# Minibinder design against the sulfur relay protein TusB/DsrH

The target was the sulfur relay protein TusB/DsrH from Acinetobacter.

Target sequence: MENQIYLIQSDYLKTQIHLSSLSQIADKTDPIILMGEAALHYNSSSLHIFENVYVLQADKLLVNMEMLPSNLKFIDYQQFAKIILQSKHCIRLN

Starting binder sequence: SKSLKELRKEAFAINRAILSEVDKEASSAEEKAQLLLERFKSNPRFRELMEMIIELEEAGEEQYYESGPEAILFDIAKRSVLQ

This is the structural model for those sequences.
């Protein structure tokens, strides 16, 4: 099965807009990757429907570990590259 | 000194060459990801280019964002070689 990967690399305010759009267009099985300031939206209600939401280990300090959603996973750069290599379909939202 | 555009052009060429090598040498995405990151980190010219690119980007030069797996893998390489 080929999924569409969404990589969100926008600032805090733009990320809110991107997440609203994703809730309308993305499939619940599509990987969502939050990088940088976008990771501050880790607990957004717009992400609840997605099965796989990823945050980089490098951005871990932006996430409250006591309040982790069950669909959120931390990945290192090797795991990130693997995810990209498994799918030929990815879109960057910045 | 070289421009950000010129530095990126050379770095993308190295990135494509390494991706091509890895694609021929490994079969699974996991093996490819491991080998790819090892090759980026062990390439002195690639590391030098990434350092210059990051320095110019932090100085307020134009940011470059493309979609697609090659461009995202380039970003991963850039971030991984300097850790």
């Amino acid at each position: 099965m080929e999924n569409q990967i969404y990589l969100i690399q926008s600032d805090y305010l733009k990320t809110q807009i991107h997440l609203s759009s994703l809730s309308q267009i993305a499939d619940k099985t599509d990987p969502i990757i939050l990088m940088g300031e976008a990771a501050l939206h880790y607990n957004s209600s717009s992400l609840h429907i997605f099965e796989n939401v990823y945050v980089l280990q490098a951005d871990k300090l932006l996430v409250n570990m006591e309040m982790l959603p069950s669909n959120l996973k931390f990945i290192d750069y090797q795991q990130f590259a693997k995810i990209i290599l498994q799918s030929k379909h990815c879109i960057r939202l910045n | 000194s070289k421009s950000l555009k010129e530095l990126r052009k050379e770095a993308f060429a190295i990135n494509r060459a390494i991706l091509s090598e890895v694609d021929k040498e490994a079969s699974s995405a996991e093996e490819k990801a491991q080998l790819l990151l090892e090759r980026f980190k062990s390439n002195p010219r690639f590391r030098e280019l990434m350092e210059m690119i990051i320095e110019l980007e932090e100085a307020g030069e134009e940011q470059y964002y493309e979609s697609g797996p090659e461009a995202i893998l380039f970003d991963i390489a850039k971030r991984s070689v300097l850790q």

All structures and binding outcomes here were computed, not measured.

## 1. Leu37Trp/Glu66Asn

With Leu37Trp/Glu66Asn in the binder, the complex was predicted to be far less stable than with the starting design. Leu37 had rested against target Tyr77 and Gln78, while the Glu66 backbone had hydrogen-bonded to target Arg92. The variant could not be placed reliably on the target. Tryptophan may have been too bulky for leucine's space, but the two edits were not tested separately.

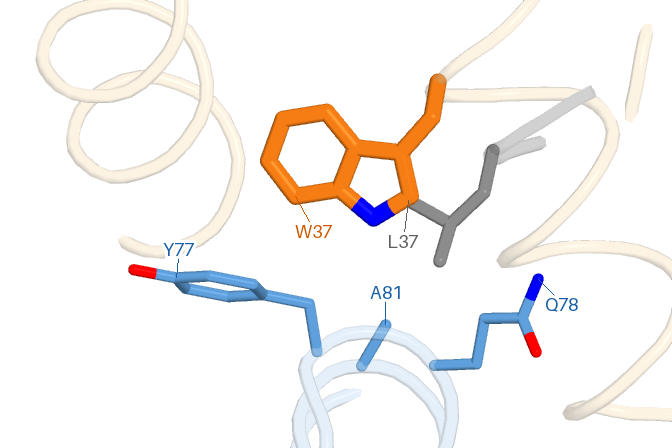
Leu37Trp beside target Tyr77, Gln78 and Ala81, with the old side chain in gray, the new one in orange and target residues in blue. These views use one predicted model apiece and draw its polar contacts as dashes; only those that persist from model to model count as bonds in the text.

## 2. Tyr65Leu/Ser80Ala

The sequence containing Tyr65Leu/Ser80Ala was predicted to bind about as tightly as the starting design. In the binder's loop, Tyr65 had touched target Arg92 and Asn94, whereas the shorter leucine reached only Arg92. Ala80 lay against target Tyr77 as serine had. Either both edits mattered little or their effects cancelled, and the starting design was kept.

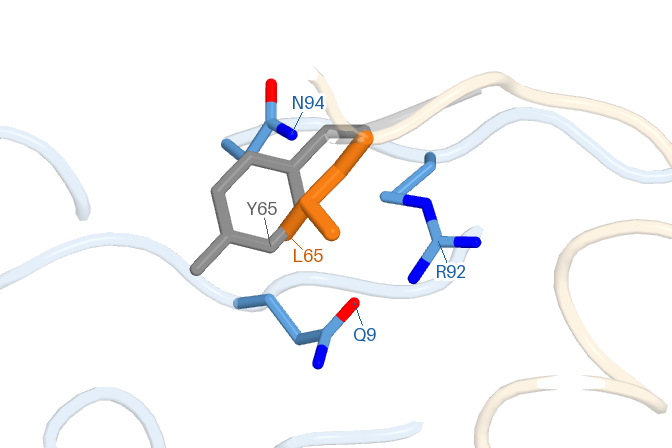
Tyr65Leu near target Gln9, Arg92 and Asn94.

## 3. Glu30Asp/Gln34Lys/Pro69Gln

The computed binding outcome for Glu30Asp/Gln34Lys/Pro69Gln was a gain over the starting design. Asp30 preserved the salt bridge to target Lys82, and Lys34 took over the contact with target Gln78. The larger change came in the binder's fourth helix. Pro69 had leaned on target Lys88 and Cys90, whereas Gln69 packed against target Ile84 and hydrogen-bonded to the backbone of Ile84 and Ser87.

Glutamine's amide can donate hydrogen bonds that proline cannot, which offered a plausible explanation, although no edit was isolated. All three were carried forward.

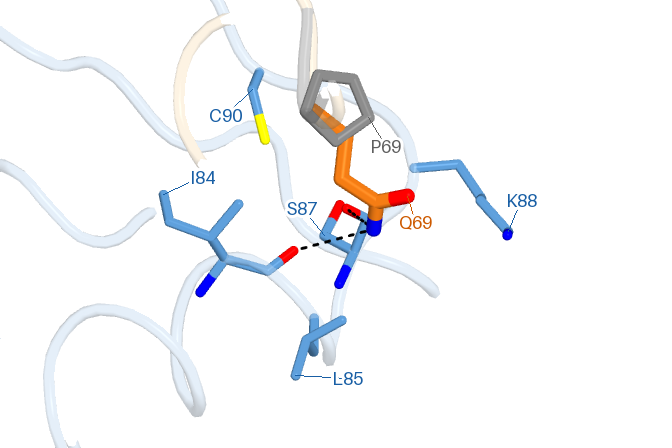
Pro69Gln among target Ile84, Leu85, Ser87, Lys88 and Cys90.

## 4. Lys32Ala/Ile72Leu

Swapping in Lys32Ala/Ile72Leu left a weaker predicted binder than the best design so far. Binder position 32 only grazed target Leu85 with either residue. Ile72 had nestled among target Leu7, Phe80, Ile84 and Cys90, and leucine exchanged the Phe80 contact for one with Arg92. Binder Ala71 lost its backbone hydrogen bond to Arg92, while binder Leu36 gained contact with Leu85. Isoleucine's branching may have fitted this hydrophobic patch better, and the edits were dropped.

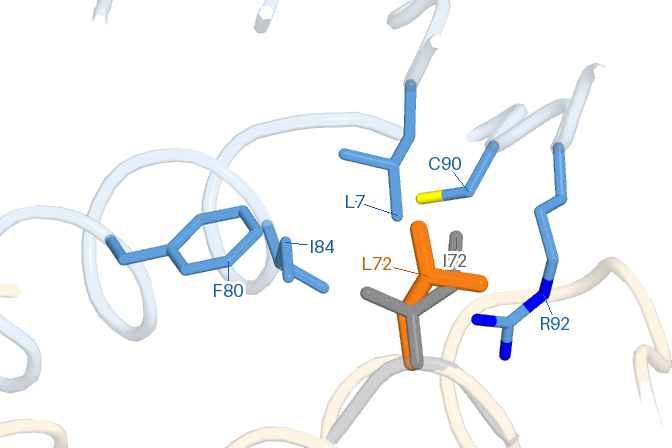
Ile72Leu among target Leu7, Phe80, Ile84, Cys90 and Arg92.

## 5. Asn15Phe/Ser80Ala

The Asn15Phe/Ser80Ala variant was predicted to be a better binder than the best design so far. Position 15, in the binder's first helix, had no lasting target contact before or after. Ala80 stayed against target Tyr77, and binder Leu36 came to rest on target Leu85.

Alanine favors helices and suits a nonpolar ring, but Ser80Ala had brought no net gain alongside Tyr65Leu. Phe15 might have acted through the binder's fold, so the cause remained uncertain. Both edits were carried forward.

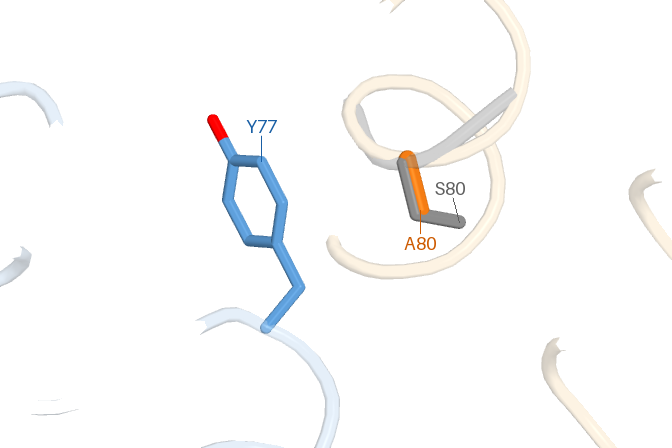
Ser80Ala beside target Tyr77.

## 6. Glu66Gln/Arg79Asp/Ala80Tyr

Once the binder acquired Glu66Gln/Arg79Asp/Ala80Tyr, the modelled complex was much less stable than that of the best design so far. Gln66 lacked the backbone hydrogen bond to target Arg92, and binder Tyr65 lost target Asn94. Arg79 had spanned target Met35 and Tyr77, but the short aspartate reached only Tyr77. Tyr80 met the same ring as alanine, adding bulk without a new partner. Any of these changes could have contributed, and none was kept.

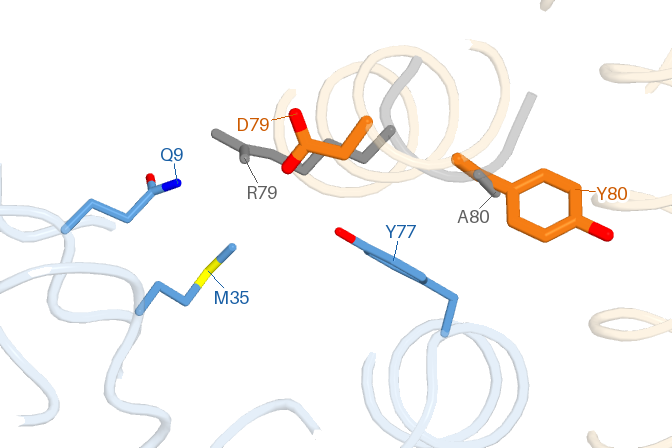
Arg79Asp/Ala80Tyr near target Gln9, Met35 and Tyr77.

## 7. Leu36Val/Ala80Leu

The sequence containing Leu36Val/Ala80Leu was predicted to bind far more loosely than the best design so far. The shorter Val36 no longer reached target Leu85, while Leu80 still touched only target Tyr77. Binder Leu37 picked up target Ala81. Lost hydrophobic packing at 36 or crowding at 80 could have explained why the variant was set aside.

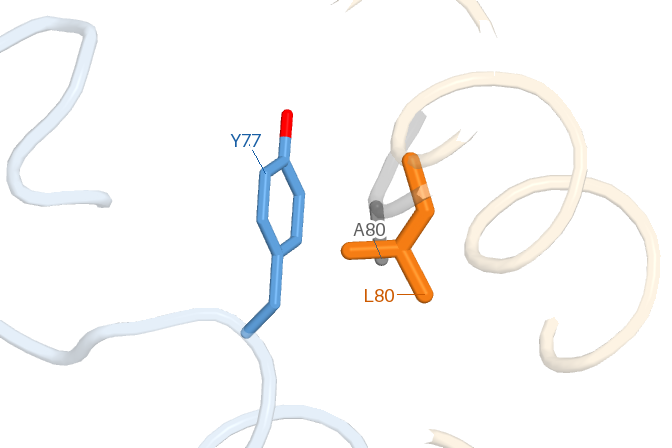
Ala80Leu beside target Tyr77.

## 8. Lys34Asn/Gly68Met

For Lys34Asn/Gly68Met, the predicted result was a large loss in binding relative to the best design so far. Asn34 only brushed target Gln78, where lysine had packed. Met68 lay against target Cys90 and Arg92, but glycine's backbone hydrogen bond with Cys90 disappeared.

So did the binder's links from Glu66 to target Arg92, Tyr65 to Asn94 and Leu36 to Leu85, although binder Ala29 gained Leu85. A side chain at 68 may have pushed the loop off the target's strand. Neither edit was retained.

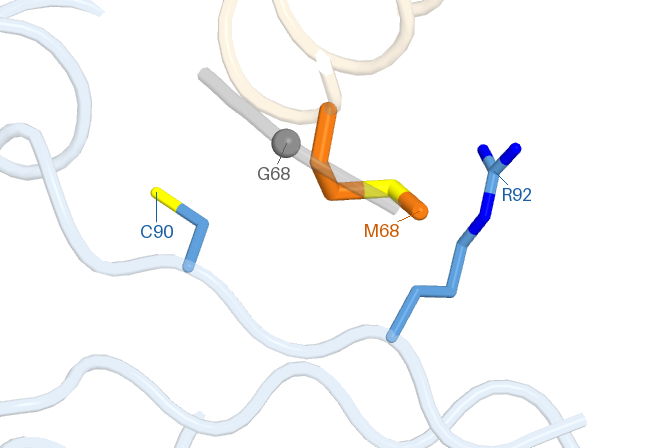
Gly68Met beside target Cys90 and Arg92.

## 9. Lys34Leu/Gln69Leu/Asp75Asn

Introducing Lys34Leu/Gln69Leu/Asp75Asn left the binder much weaker in prediction than the best design so far. No dependable arrangement of the complex emerged. Leu34 replaced the lysine next to target Gln78, Leu69 could not supply glutamine's hydrogen bonds to target Ile84 and Ser87, and Asn75 lacked the charge that had paired with target Arg92. Removing those polar anchors together was a likely cause, and the variant was discarded.

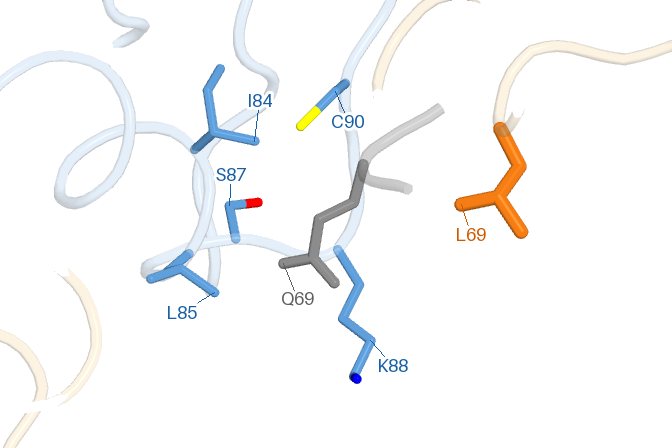
Gln69Leu, laid onto the earlier design's pose, near target Ile84, Leu85, Ser87, Lys88 and Cys90.

## 10. Asp30Tyr/Ile76Met

The Asp30Tyr/Ile76Met variant was a far worse predicted binder than the best design so far. Tyr30 still touched target Lys82 but could not form the salt bridge. Met76 retained isoleucine's contacts with target Tyr77, Phe80 and Ala81. Elsewhere, binder Ala29 gained target Gln86 and binder Leu36 lost target Leu85. The missing charge pair was the most visible suspect, though methionine's flexibility might also have cost something. Both edits were dropped.

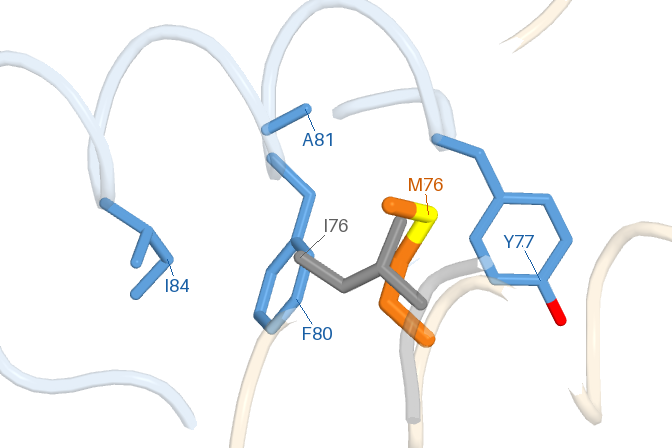
Ile76Met among target Tyr77, Phe80, Ala81 and Ile84.

## 11. Asp30Gly/Lys34Arg/Leu36Glu

With Asp30Gly/Lys34Arg/Leu36Glu, the complex was expected to be far less stable than that of the best design so far. The binder's position on the target became uncertain. Gly30 removed the partner of target Lys82 and may have loosened the binder's second helix. Glu36 put a charge where leucine had met target Leu85, while Arg34 was a milder change beside target Gln78. Their effects could not be separated, and none was kept.

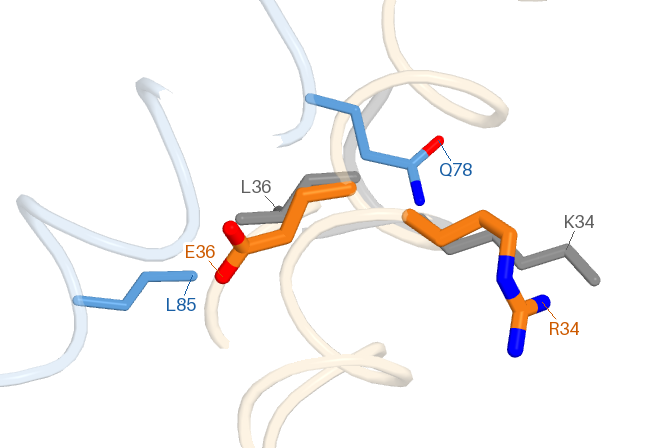
Lys34Arg/Leu36Glu, laid onto the earlier design's pose, near target Gln78 and Leu85.

## 12. Asp30Ile/Ala80Gly

The sequence carrying Asp30Ile/Ala80Gly bound much more loosely in the model than the best design so far. It settled into no convincing binding position. Isoleucine could not replace the salt bridge to target Lys82, and glycine removed the methyl group facing target Tyr77 while making that helix more flexible. Either could have contributed, and the pair was abandoned.

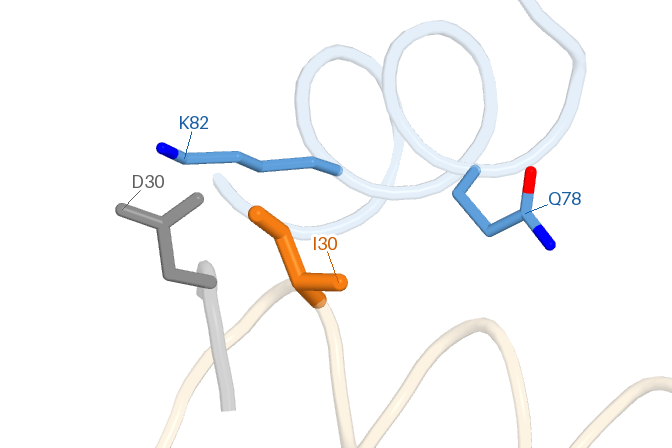
Asp30Ile near target Gln78 and Lys82.

## 13. Gln69Asn/Leu73Phe

The computed binding outcome for Gln69Asn/Leu73Phe was a large loss against the best design so far. The complex could not be modelled with confidence. Asparagine kept an amide but may have been too short to reach the backbone of target Ile84 and Ser87. Phenylalanine may have crowded the surface that Leu73 had covered on target Ala81, Ile84 and Leu85. Neither edit went forward.

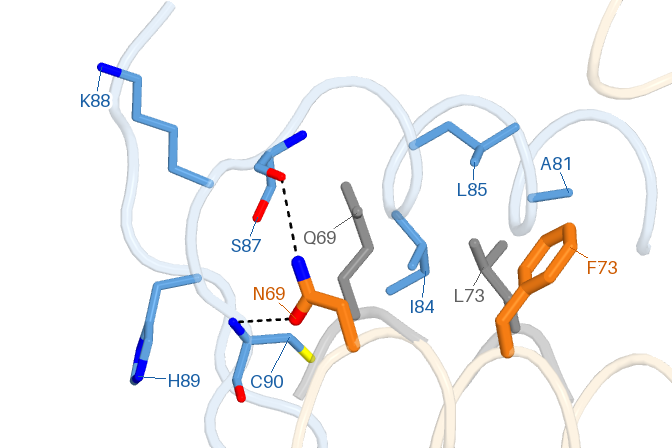
Gln69Asn/Leu73Phe near target Ala81, Ile84, Leu85 and Ser87 through Cys90.

## 14. Lys32Glu/Ser67Ala/Arg79Lys

Swapping in Lys32Glu/Ser67Ala/Arg79Lys gave a much weaker predicted binder than the best design so far. Glu32 made fuller contact with target Leu85 than lysine had. However, Ala67 lacked serine's hydrogen bond to the target Arg92 backbone and only skimmed Cys90. Lys79 kept target Tyr77 but lost Met35, suggesting that positive charge alone did not replace arginine's reach and flat end group. The variant was not kept.

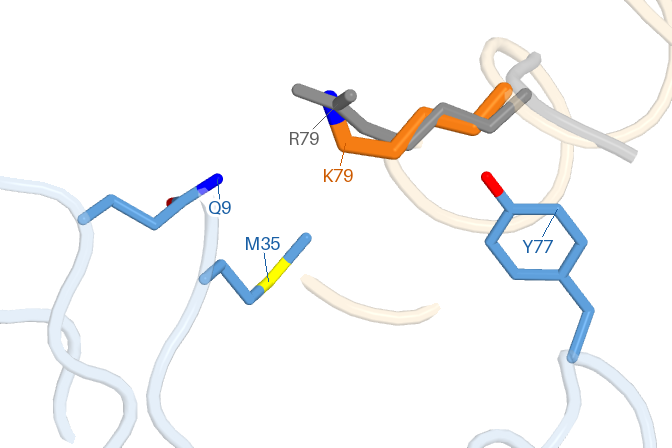
Arg79Lys near target Gln9, Met35 and Tyr77.

## 15. Gln69Asp/Asp75Tyr

The Gln69Asp/Asp75Tyr variant was predicted to bind far worse than the best design so far. Asp69, unable to donate glutamine's hydrogen bonds, made only glancing contact with target Ile84 and Cys90. Tyr75 traded the salt bridge to target Arg92 for packing on Met35 and Phe80.

Binder Glu66 and Ser67 also lost their hydrogen bonds to Arg92, and binder Tyr65 lost target Asn94, while binder Ala29 gained target Gln86. The new packing apparently did not offset the lost polar network, and the edits were dropped.

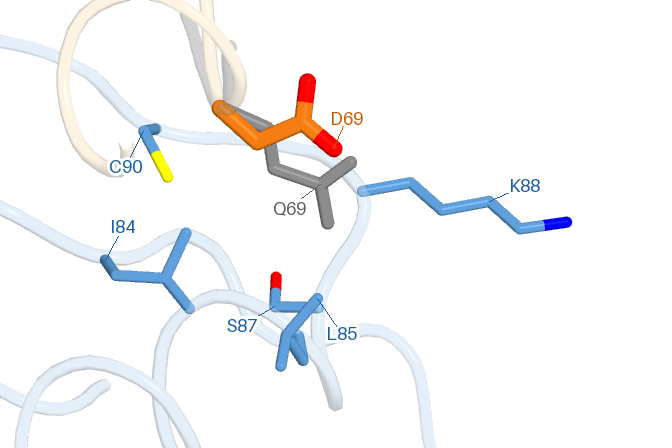
Gln69Asp near target Ile84, Leu85, Ser87, Lys88 and Cys90.

## 16. Ile54Ala/Ser67Asn

When the binder acquired Ile54Ala/Ser67Asn, the predicted complex was more stable than that of the best design so far. Position 54, in the binder's third helix, made no consistent target contact with either residue. Asn67 kept serine's hydrogen bond to the target Arg92 backbone and added packing on Ile91 and Arg92, although binder Gly68 lost its backbone bond with target Cys90.

The larger amide probably fitted the strand more fully, but an indirect effect of Ala54 could not be excluded. Both edits were carried forward.

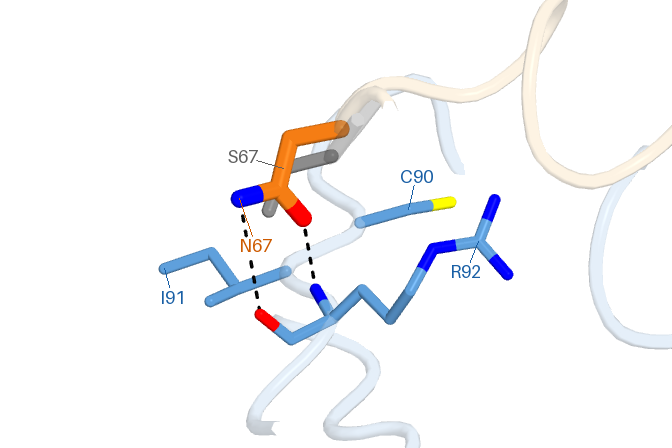
Ser67Asn beside target Cys90, Ile91 and Arg92.

## 17. Lys34Glu/Glu66Tyr/Ile76Lys

The sequence containing Lys34Glu/Glu66Tyr/Ile76Lys was expected to bind far more loosely than the best design so far. No trustworthy binding geometry was found. Ile76 had sat among target Tyr77, Phe80, Ala81 and Ile84, a nonpolar setting probably ill suited to lysine. The charge reversal beside target Gln78 and the tyrosine at the loop's link to target Arg92 could also have mattered. None was retained.

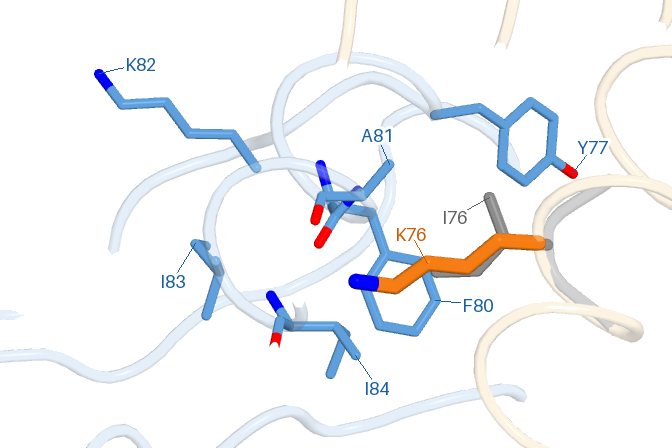
Ile76Lys, laid onto the earlier design's pose, near target Tyr77 and Phe80 through Ile84.

## 18. Ala71Val/Ile76Glu

For Ala71Val/Ile76Glu, the modelled outcome was a loss in binding compared with the best design so far. Val71, like alanine, scarcely met target Arg92. Glu76 kept target Tyr77 and Phe80 but exchanged Ala81 and Ile84 for Leu56.

Other contacts shifted too: binder Ala29 gained target Leu85 and Gln86, and binder Phe40 gained Tyr77, while binder Leu36 lost Leu85 and binder Asn67 lost its packing on Ile91 and Arg92. A charge on the hydrophobic patch may have displaced the binder. The edits were not kept.

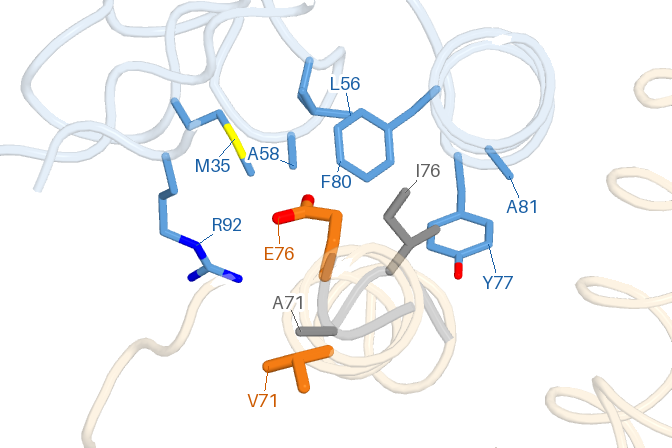
Ala71Val/Ile76Glu near target Met35, Leu56, Ala58, Tyr77, Phe80, Ala81 and Arg92.

## 19. Asn67Asp/Asp75Asn/Arg79Gln

Introducing Asn67Asp/Asp75Asn/Arg79Gln left a weaker predicted binder than the best design so far. Asp67 formed a salt bridge with target Arg92 but gave up asparagine's packing and its hydrogen bond to the target backbone. Asn75 lost its own bridge to Arg92, and the binder's Glu66 backbone bond also disappeared. Gln79 touched target Tyr77 without reaching Met35. Moving the charge into the loop seemingly did not cover these losses, and the variant was dropped.

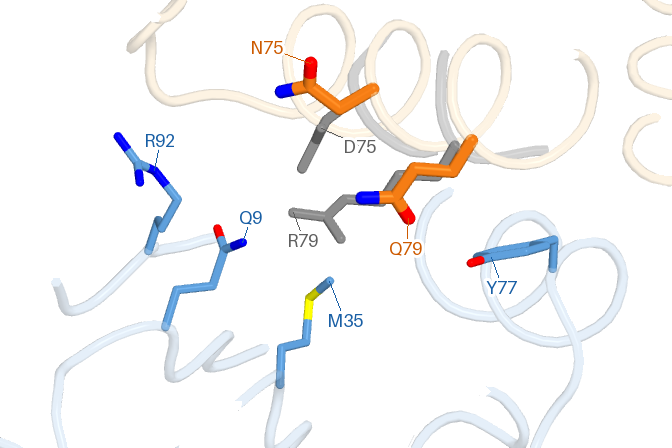
Asp75Asn/Arg79Gln near target Gln9, Met35, Tyr77 and Arg92.

## The final design

The best design overall was variant 16, which carried Asn15Phe/Glu30Asp/Gln34Lys/Ile54Ala/Ser67Asn/Pro69Gln/Ser80Ala. It was predicted to bind far better than the starting design, and its interface was modelled with confidence.

Final binder sequence: SKSLKELRKEAFAIFRAILSEVDKEASSADEKAKLLLERFKSNPRFRELMEMIAELEEAGEEQYYENGQEAILFDIAKRAVLQ

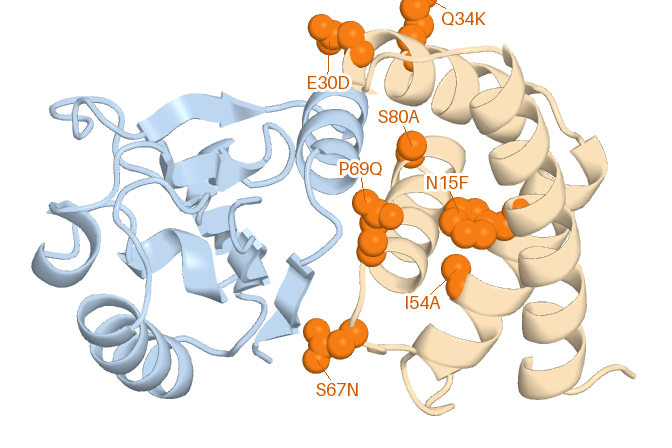
The final complex, with the target in pale blue, the binder in pale orange and side chains differing from the start as orange spheres.

## What the predictions favored

Because edits came in groups, these preferences were inferences. The predictions favored an aliphatic center, with binder Ile72, Leu73 and Ile76 covering target Leu7, Tyr77, Phe80, Ala81, Ile84 and Leu85. Binder Leu36 and Leu37 extended that cover over Leu85 and Tyr77. Around Tyr77, a small alanine at binder position 80 and a long arginine at 79, also reaching target Met35, fared best.

At the edges, the predictions favored specific polar partners: an acid at binder position 30 for target Lys82, and Asp75 for target Arg92. Binder Gln69 supplied hydrogen bonds to the backbone of target Ile84 and Ser87. A loop with Glu66, Asn67 and an unencumbered Gly68 suited the target strand from Cys90 to Arg92.

The changes to avoid were those that accompanied predicted losses: charge at binder positions 36 or 76, extra bulk at 37, 68, 73 or 80, shorter side chains at 69 or 79, and removal of either salt bridge.